Editing an antibody Fv against a SUI1 domain-containing protein

The starting design is an antibody Fv that meets its target, a SUI1 domain-containing protein, with loops from both its heavy and light chains. All effects on binding described here are estimated from modeled structures, and none has been tested by experiment.

Target sequence: MPPQQQTAYLHRESGGRGGKVVSVVKNLILTEEDMKALAKKLKQECGTGGTVKDGMIEIQGEHRQRMAEVLRKLGYKVKIAGG

Starting design: VH: EVQLVESGGGLVQPGGSLRLSCAASGFIFSIYSMNWVRQAPGKGLEWVGEIGSTSKSETTHYAESVKGRFTISRDDSKNSLYLQMNSLKTEDTAVYYCARLGEDFYDDDDPEIYGQPWGQGTTVTVSS VL: DIVMTQTPLSLSVTPGQPASISCKSSQSLVDSAGVNVLNWVLQKPGQSPQRLIYEASNRASGVPDRFSGSGSGTDFTLKISRVEAEDVGVYYCMQSYGDRTFGQGTKLEIK

Predicted complex (target, then binder):
């Protein structure tokens, strides 16, 4: 699905009980190839690690504002919604 | 409009079981962690437990007072949250709320995200 | 479990006057991103609870600016600069650092 036709949700999540914080991109409708490419761009822009898991992109740390900037430049609608 | 509506409360004897439901609407249910919170008559709020979204593998966590007796589940195809209560005790008597206890954020003109929705509650009474 | 201790447990305030509620946790609520994971919740008479403050100091959507939260680590404060009649109810702090726990509640009454 093209970026302009979908809304990316950015959630802040932890491993629970004070575990590591991650920023998660949810509600994406992308091919596996496009998902990996987007994840690579987000990792580069945030200067940190991350992974693709179950159709979602996890970026280590709190980076939702920067991730929103990147996604909006790519044409996505973005909501920063929490966990 | 974001809504949470609990149901399934009632009168049950000690040692009995009861299943509560929470119907969600107005938001993408599957991407949020969901919580149960209870309030005994004349008492304060007590967190009961949480079930994560798919990104947390729907992992459950429970307050010590209910661990082993209560089970939280969800059905994302029905936008529903459930609380199975077994081995009920008189101290489980309370109003039970479902709630989305995630973090708020910047965009305050978005109706999906305004506030943190709590349901209106459903009453469970455990009495002989 | 993280114990949350509120003081006072009851407040009677003349309309237009300030109010202040303290919340102390048995351990630090600062997570790995440096965020204090502490919420303030209000339950008005006959209503479901509603969130006022998240991450210790951020107002939830629709919450008037007379409400402010502050503090870090283990000591947190909710202030109401000018109490109004609609502010009556029970105020709870709640930590989300670990398995969630609430303070005992602070009942705010007018006069």
């Amino acid at each position: 699905m093209p970026p302009q036709q979908q809304t990316a949700y950015l959630h802040r999540e932890s491993g629970g009980r004070g575990g590591k914080v991650v920023s998660v991109v949810k509600n994406l409708i992308l091919t596996e190839e496009d998902m990996k490419a987007l994840a690579k761009k987000l990792k580069q822009e945030c200067g940190t690690g991350g992974t693709v898991k179950d159709g979602m992109i996890e970026i280590q740390g709190e980076h939702r504002q920067r991730m929103a900037e990147v996604l909006r430049k790519l044409g996505y609608k973005v909501k920063i919604a929490g966990g | 409009e974001v809504q949470l509506v609990e149901s399934g409360g009632g009168l049950v004897q000690p040692g009995g079981s009861l299943r509560l439901s929470c119907a969600a609407s107005g938001f993408i249910f599957s991407i949020y962690s969901m919580n149960w919170v209870r309030q005994a008559p004349g008492k304060g709020l007590e967190w009961v437990g949480e079930i994560g979204s798919t990104s947390k593998s729907e992992t459950t966590h429970y307050a010590e007072s209910v661990k082993g007796r209560f089970t939280i589940s969800r059905d994302d195809s029905k936008n529903s949250l459930y609380l199975q209560m077994n081995s009920l005790k008189t101290e489980d008597t309370a109003v039970y709320y479902c709630a989305r206890l995630g973090e708020d954020f910047y965009d305050d003109d978005d109706p999906e995200i305004y506030g943190q929705p709590w349901g209106q509650g459903t009453t469970v009474t455990v009495s002989s | 479990d993280i114990v949350m201790t509120q003081t006072p447990l009851s407040l009677s305030v003349t309309p237009g006057q300030p109010a202040s509620i303290s919340c102390k946790s048995s351990q630090s609520l600062v997570d790995s991103a440096g965020v204090n994971v502490l919420n303030w919740v209000l339950q008005k008479p006959g209503q479901s609870p509603q969130r006022l403050i998240y991450e210790a100091s951020n107002r939830a959507s629709g919450v008037p600016d007379r409400f402010s939260g502050s503090g870090s680590g283990t000591d947190f404060t909710l202030k109401i600069s000018r109490v109004e009649a609609e502010d009556v109810g029970v105020y709870y702090c709640m930590q989300s650092y670990g398995d969630r726990t609430f303070g005992q509640g602070t009942k705010l009454e007018i006069k």

Residues are numbered sequentially along each chain. In CDR-H1, heavy Ile28, Ile31 and Tyr32 cover target Tyr9 and His11. In CDR-H2, heavy Ser53 and Ser55 hydrogen-bond to target Lys26, while in CDR-H3, heavy Asp110 and Glu112 form salt bridges with target Lys79. Light Asp31 and Asp99 pair with target Arg12 and Arg17, respectively, and CDR-L1 rests against target Val21.

What happens in the first round, with light V37L in CDR-L1? Computed binding goes down, and the starting design is kept. The valine has no steady contact with the target, and the leucine variant cannot be placed reliably, so contacts do not explain the result.

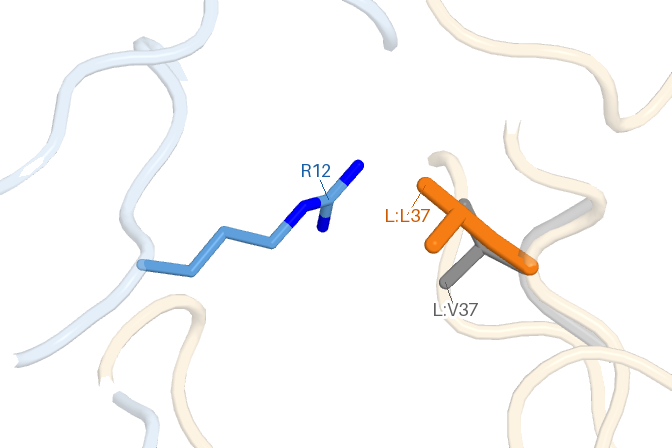
Light V37L is overlaid on the earlier pose near target Arg12, with the old side chain gray, the new one orange and the target blue. In every panel, a dashed line is a polar contact in that particular model; the text goes by what most predictions agree on, which may be fewer bonds.

How does the design fare with heavy S53D, T54K and I113E plus light S32D? It comes out ahead in the prediction, and all four edits are carried forward. Heavy Asp53 turns a hydrogen bond to target Lys26 into a salt bridge, though it lies near the similarly charged target Glu13. Heavy Glu113 replaces a scarcely engaged isoleucine, hydrogen-bonding to target Tyr9 and pairing with Lys79. Heavy Lys54 sits more loosely against target Asp54 and Met56 than the threonine does. Light Asp32 shifts its hydrogen bonding from the backbone of target Val21 to that of Gly19, and light Asp99 loses its salt bridge. Pairing acids with the target's lysines plausibly helps, but no edit is isolated.

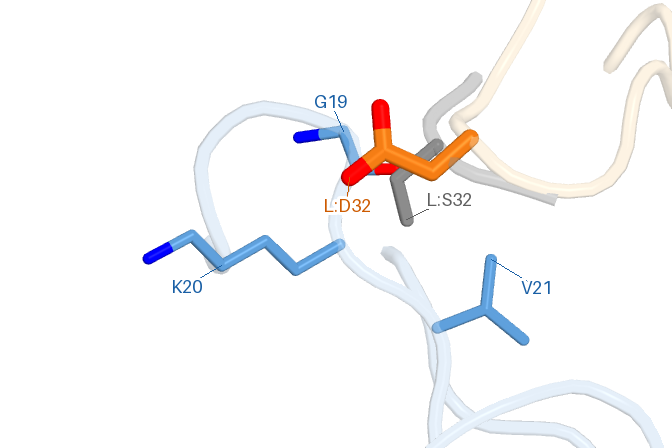
Light S32D is shown with target Gly19, Lys20 and Val21.

What follows from heavy K54T, D104E and E113P? Predicted affinity is about level, and the edits are not kept. Heavy Pro113 gives up the glutamate's bonds to target Tyr9 and Lys79, while heavy Thr54 settles against target Asp54 and heavy Glu104 makes a backbone hydrogen bond with target Gly82. Either these changes offset one another, or heavy Glu113 matters less than its contacts suggest.

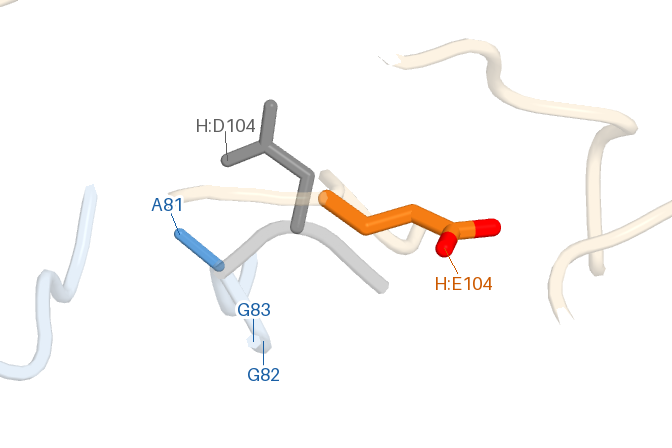
Heavy D104E appears with target Ala81, Gly82 and Gly83.

Where do heavy Y32N, S55V and E113P with light V35Y lead? They bring a predicted loss against the best design so far. Heavy Asn32 only grazes target His11, where the tyrosine ring lies snugly, and the proline again removes the bonds to target Tyr9 and Lys79. Heavy Val55 trades a hydrogen bond to target Lys26 for contact with Val24, Lys53 and Glu58, and light Tyr35 reaches target Glu62. The added contacts apparently fail to repay what is given up.

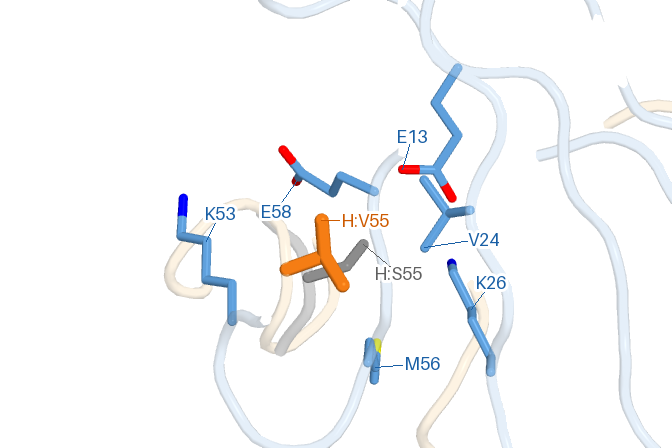
Heavy S55V is drawn among target Val24, Lys26, Lys53, Met56 and Glu58.

What is the effect of heavy D53S and D110E with light D32S? Computed binding goes down sharply, and the set is discarded. The edits remove the acid paired with target Lys26, lengthen one paired with Lys79, and replace the aspartate beside Gly19 and Lys20. The variant has no dependable modeled position, so its new contacts are unknown.

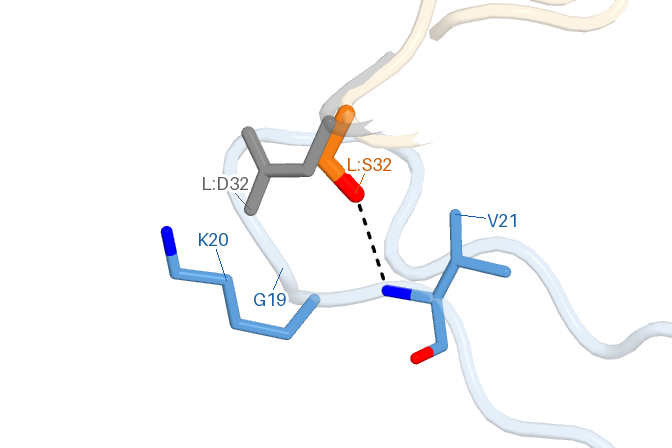
Light D32S is shown beside target Gly19, Lys20 and Val21.

How about heavy I28T, Y32D, K56S and D110E? This combination is computed to be strongly unfavorable. In the best design so far, heavy Ile28 and Tyr32 cover target Tyr9 and His11, and heavy Lys56 pairs with target Glu13. Smaller polar side chains would probably sacrifice both the cover and the charge pair, although the modeled complex is too uncertain to show it.

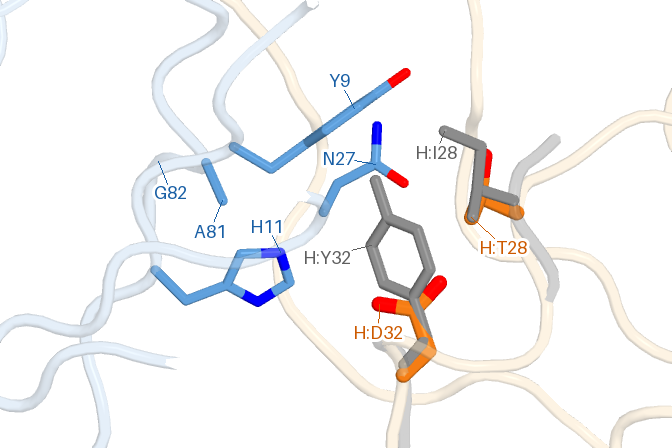
Heavy I28T and Y32D appear with target Tyr9, His11 and Asn27.

What does heavy D110E do alone? Computed binding is essentially unchanged, and the aspartate stays. Its salt bridge with target Lys79 fades to a glancing contact with the longer glutamate, so this particular bridge seems dispensable. That points toward the other edits as the source of the predicted losses in the previous two rounds.

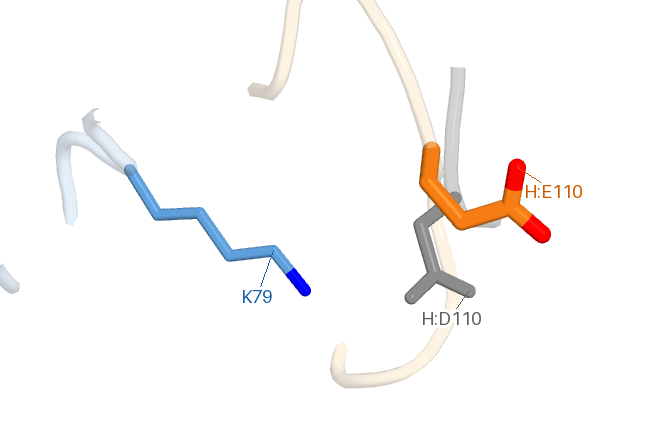
Heavy D110E is shown with target Lys79.

What comes of heavy I31M, D53S and K54T? The variant falls far behind in the prediction and cannot be positioned with confidence. It replaces heavy Ile31, which fits against target Tyr9, His11 and Lys26, and again removes the charge that heavy Asp53 offers to Lys26. Since K54T also appears in a level round, the other two edits are the likelier causes.

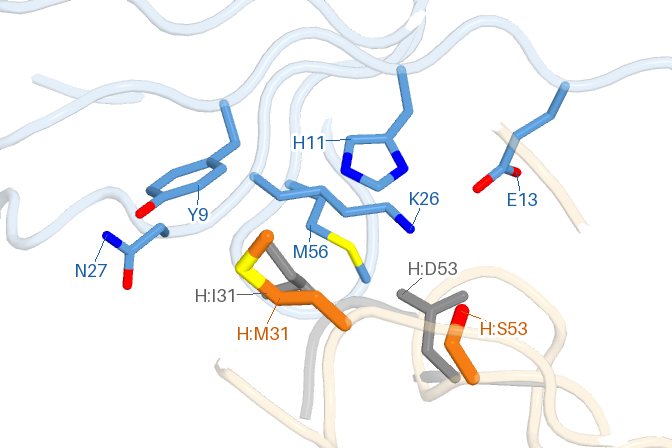
Heavy I31M and D53S are drawn with target Tyr9, His11, Glu13 and Lys26.

How does the single edit heavy E103Y in CDR-H3 turn out? It gives a predicted gain and joins the best design so far. The glutamate's contact is a backbone hydrogen bond with target Gly82, whereas the tyrosine lies against target His11 and Glu13 and hydrogen-bonds to the latter. Light Glu55 also comes to rest on target Gly83. Tyrosine probably suits this spot because it offers both a broad ring to the histidine and a hydrogen-bond donor to the acid.

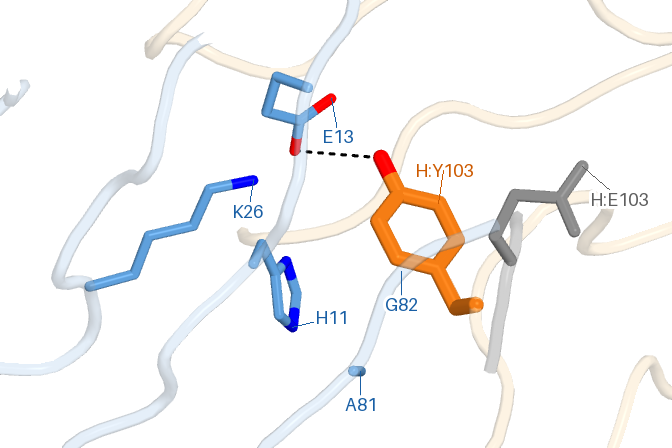
Heavy E103Y is shown with target His11, Glu13 and Gly82.

What happens with heavy Y103V, D104N and D110N? Predicted affinity is lower, and the edits are dropped. Heavy Val103 loses the tyrosine's hold on target His11 and Glu13 and merely brushes Gly82 and Gly83. Both asparagines make much the same contacts as the aspartates they replace, so the missing ring is the likeliest explanation.

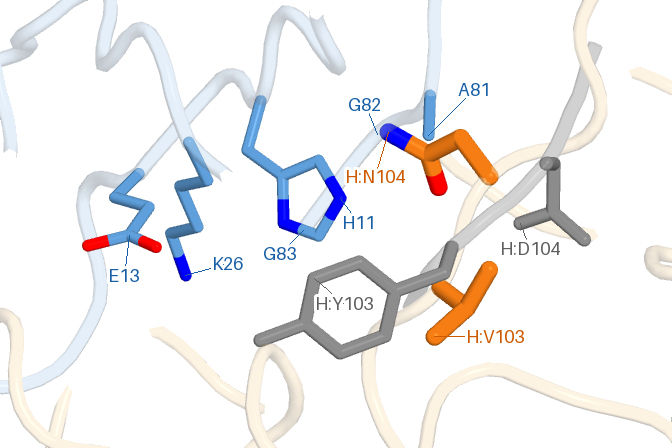
Heavy Y103V and D104N appear with target His11, Glu13, Gly82 and Gly83.

How do heavy Y106R, D108E and E113S affect the design? Computed binding goes up, and all three are carried forward. The edited residues' own contacts do not explain why: heavy Arg106 loses the tyrosine's contact with target Ile80 and approaches the likewise positive Arg64, heavy Ser113 lets go of target Tyr9 and Lys79, and heavy position 108 has no steady contact before or after. However, heavy Phe105 now lies against target Tyr9 and Lys79, and heavy His61 meets target Arg17. The benefit may come from CDR-H3 settling differently.

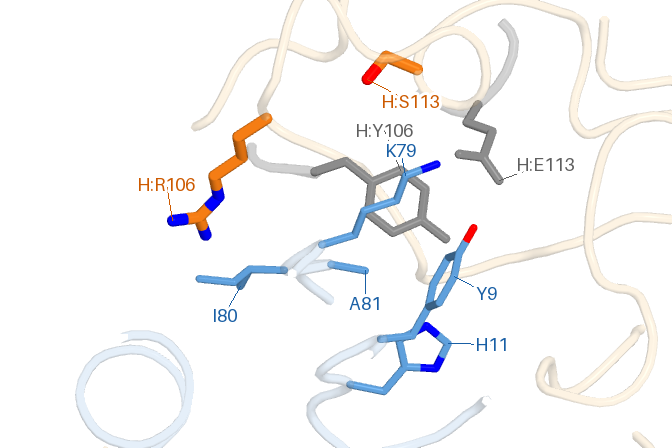
Heavy Y106R and E113S are shown with target Tyr9, Lys79 and Ile80.

What about heavy I28N and Y103H with light V35T? The result is a large predicted loss. Heavy His103 preserves the contacts with target His11 and Glu13, and light Thr35 still touches target Arg12. The clearest difference is that heavy Asn28 leaves target Tyr9 to hydrogen-bond with Asn27, hinting that nonpolar cover on that ring is worth more than the new bond.

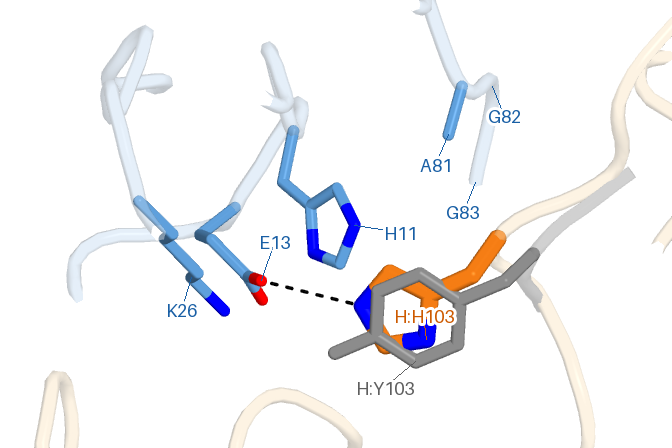
Heavy Y103H is drawn with target His11, Glu13 and Gly82.

Where do heavy I28Y, D53R, D104F and D110G leave the design? It comes out far behind in the prediction. Heavy Tyr28 also abandons target Tyr9 for Asn27, heavy Gly110 loses target Lys79, and heavy Phe104 simply keeps the backbone bond to target Gly82. Heavy Arg53 forms salt bridges with target Glu13 and Glu58, but it puts positive charge beside Lys26, and heavy Lys56 loses its own bridge to Glu13. New charge pairs may be poor value when they displace existing ones.

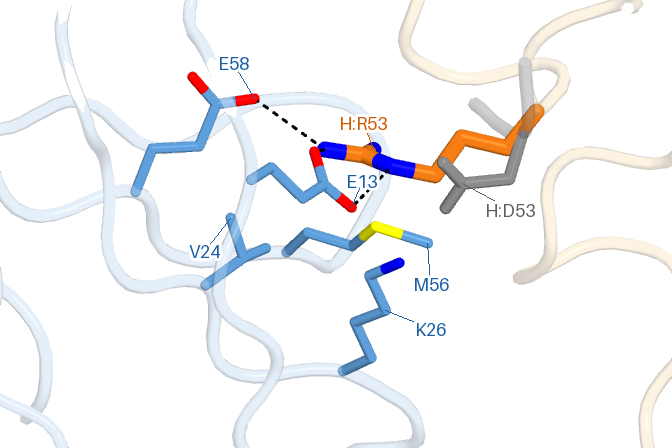
Heavy D53R appears among target Glu13, Lys26, Met56 and Glu58.

What results from heavy D104M with light D31W, D32Y and A33M? Predicted affinity is much lower. Light Trp31 spreads over target Arg12, Glu13 and Ser14 but cannot form the aspartate's salt bridge with Arg12. Light Tyr32 loses a hydrogen bond to the backbone of target Val21, and light Met33 slips off that valine. Heavy Met104 loses the bond to target Gly82, while heavy Phe105 leaves target Tyr9 and Lys79. Bulk seems a poor substitute for these polar contacts.

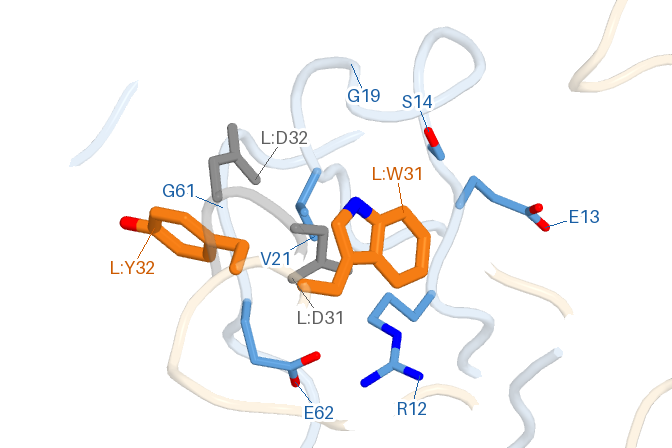
Light D31W and D32Y are shown with target Arg12, Glu13, Ser14, Val21 and Glu62.

How do heavy I28T and S55L with light D32V fare? They are computed to be very unfavorable, and no trustworthy placement emerges. The edits replace the isoleucine on target Tyr9 and the aspartate bonded to target Val21. They also put leucine where a small serine skims target Glu13, Lys26 and Glu58, which could crowd a largely charged patch.

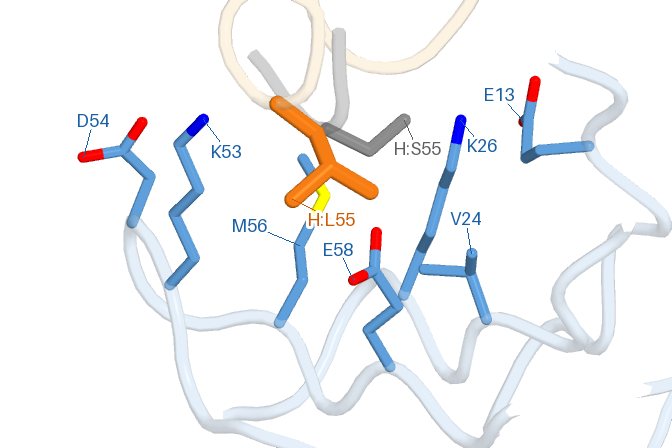
Heavy S55L is drawn among target Glu13, Val24, Lys26, Met56 and Glu58.

What does heavy Y103E do by itself? Computed binding goes down, so the tyrosine stays. The glutamate returns to its backbone bond with target Gly82 and gives up His11 and Glu13. This mirrors the earlier single edit and supports the tyrosine's value even after its loop has been altered.

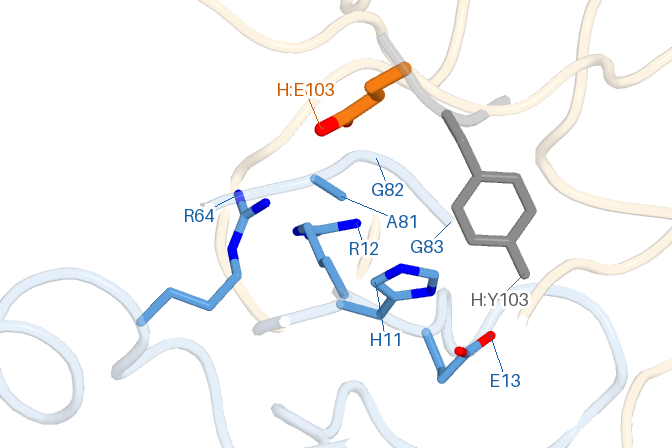
Heavy Y103E is shown with target His11, Glu13 and Gly82.

And if heavy Y103E comes with heavy Y32N and E112I? The predicted loss is large, and the edits are left out. Both tyrosine rings are gone from target His11, with heavy Glu103 lying against target Ala81 and Gly82 instead. Heavy Ile112 keeps neither the hydrogen bond to target Tyr9 nor the salt bridge with Lys79. The steeper drop than with Y103E alone suggests that heavy Tyr32, Glu112 or both contribute.

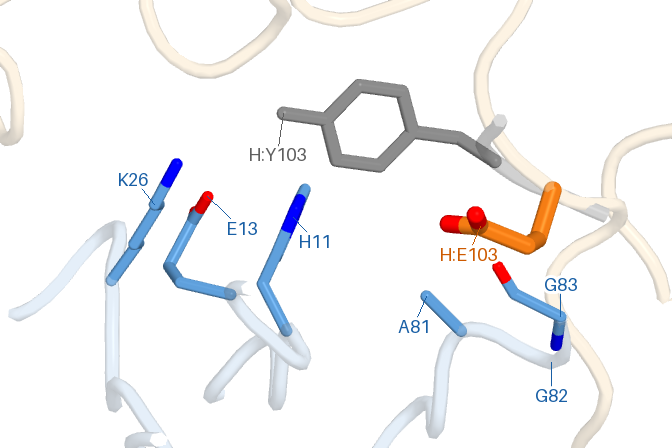
Heavy Y103E appears with target His11, Glu13, Ala81 and Gly82.

The best design overall carries heavy S53D, T54K, E103Y, Y106R, D108E and I113S, with light S32D. Its interface is modeled with confidence, and its predicted affinity is far higher than that of the start.

Final design: VH: EVQLVESGGGLVQPGGSLRLSCAASGFIFSIYSMNWVRQAPGKGLEWVGEIGDKSKSETTHYAESVKGRFTISRDDSKNSLYLQMNSLKTEDTAVYYCARLGYDFRDEDDPESYGQPWGQGTTVTVSS VL: DIVMTQTPLSLSVTPGQPASISCKSSQSLVDDAGVNVLNWVLQKPGQSPQRLIYEASNRASGVPDRFSGSGSGTDFTLKISRVEAEDVGVYYCMQSYGDRTFGQGTKLEIK

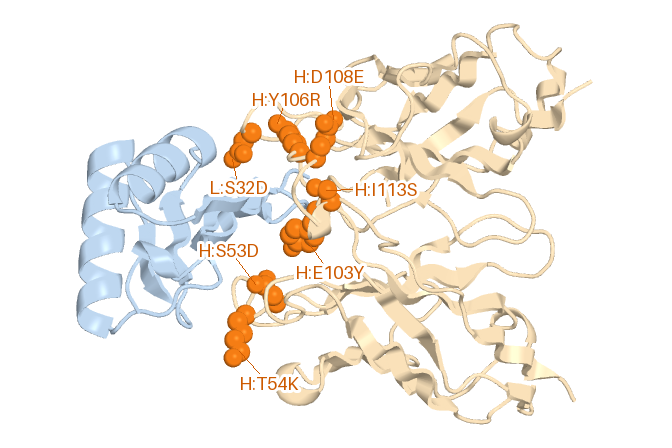
The whole final complex shows the target in pale blue and the binder in pale orange, with side chains that differ from the start as orange spheres.

What does this target want from a binder? The predictions favor nonpolar and aromatic cover over target Tyr9 and His11, supplied by heavy Ile28, Ile31, Tyr32, Tyr103 and Phe105. The firmest evidence is for heavy Tyr103, tested alone in both directions, which combines a ring against His11 with a hydrogen bond to target Glu13. Around this patch they favor matched charges: heavy Asp53 for target Lys26, heavy Lys56 for target Glu13, heavy Glu112 for target Lys79 and light Asp31 for target Arg12, with light Asp32 bonding to the target backbone nearby. These preferences rest on combined edits and are less certain. Heavy position 110 tolerates glutamate, and heavy position 113 need not touch the target.

The predictions disfavor leucine at light position 37, along with combinations that shrink heavy Tyr32, pull heavy position 28 off target Tyr9, remove the acid at heavy position 53, or put larger nonpolar side chains at heavy position 55 or in place of the CDR-L1 aspartates.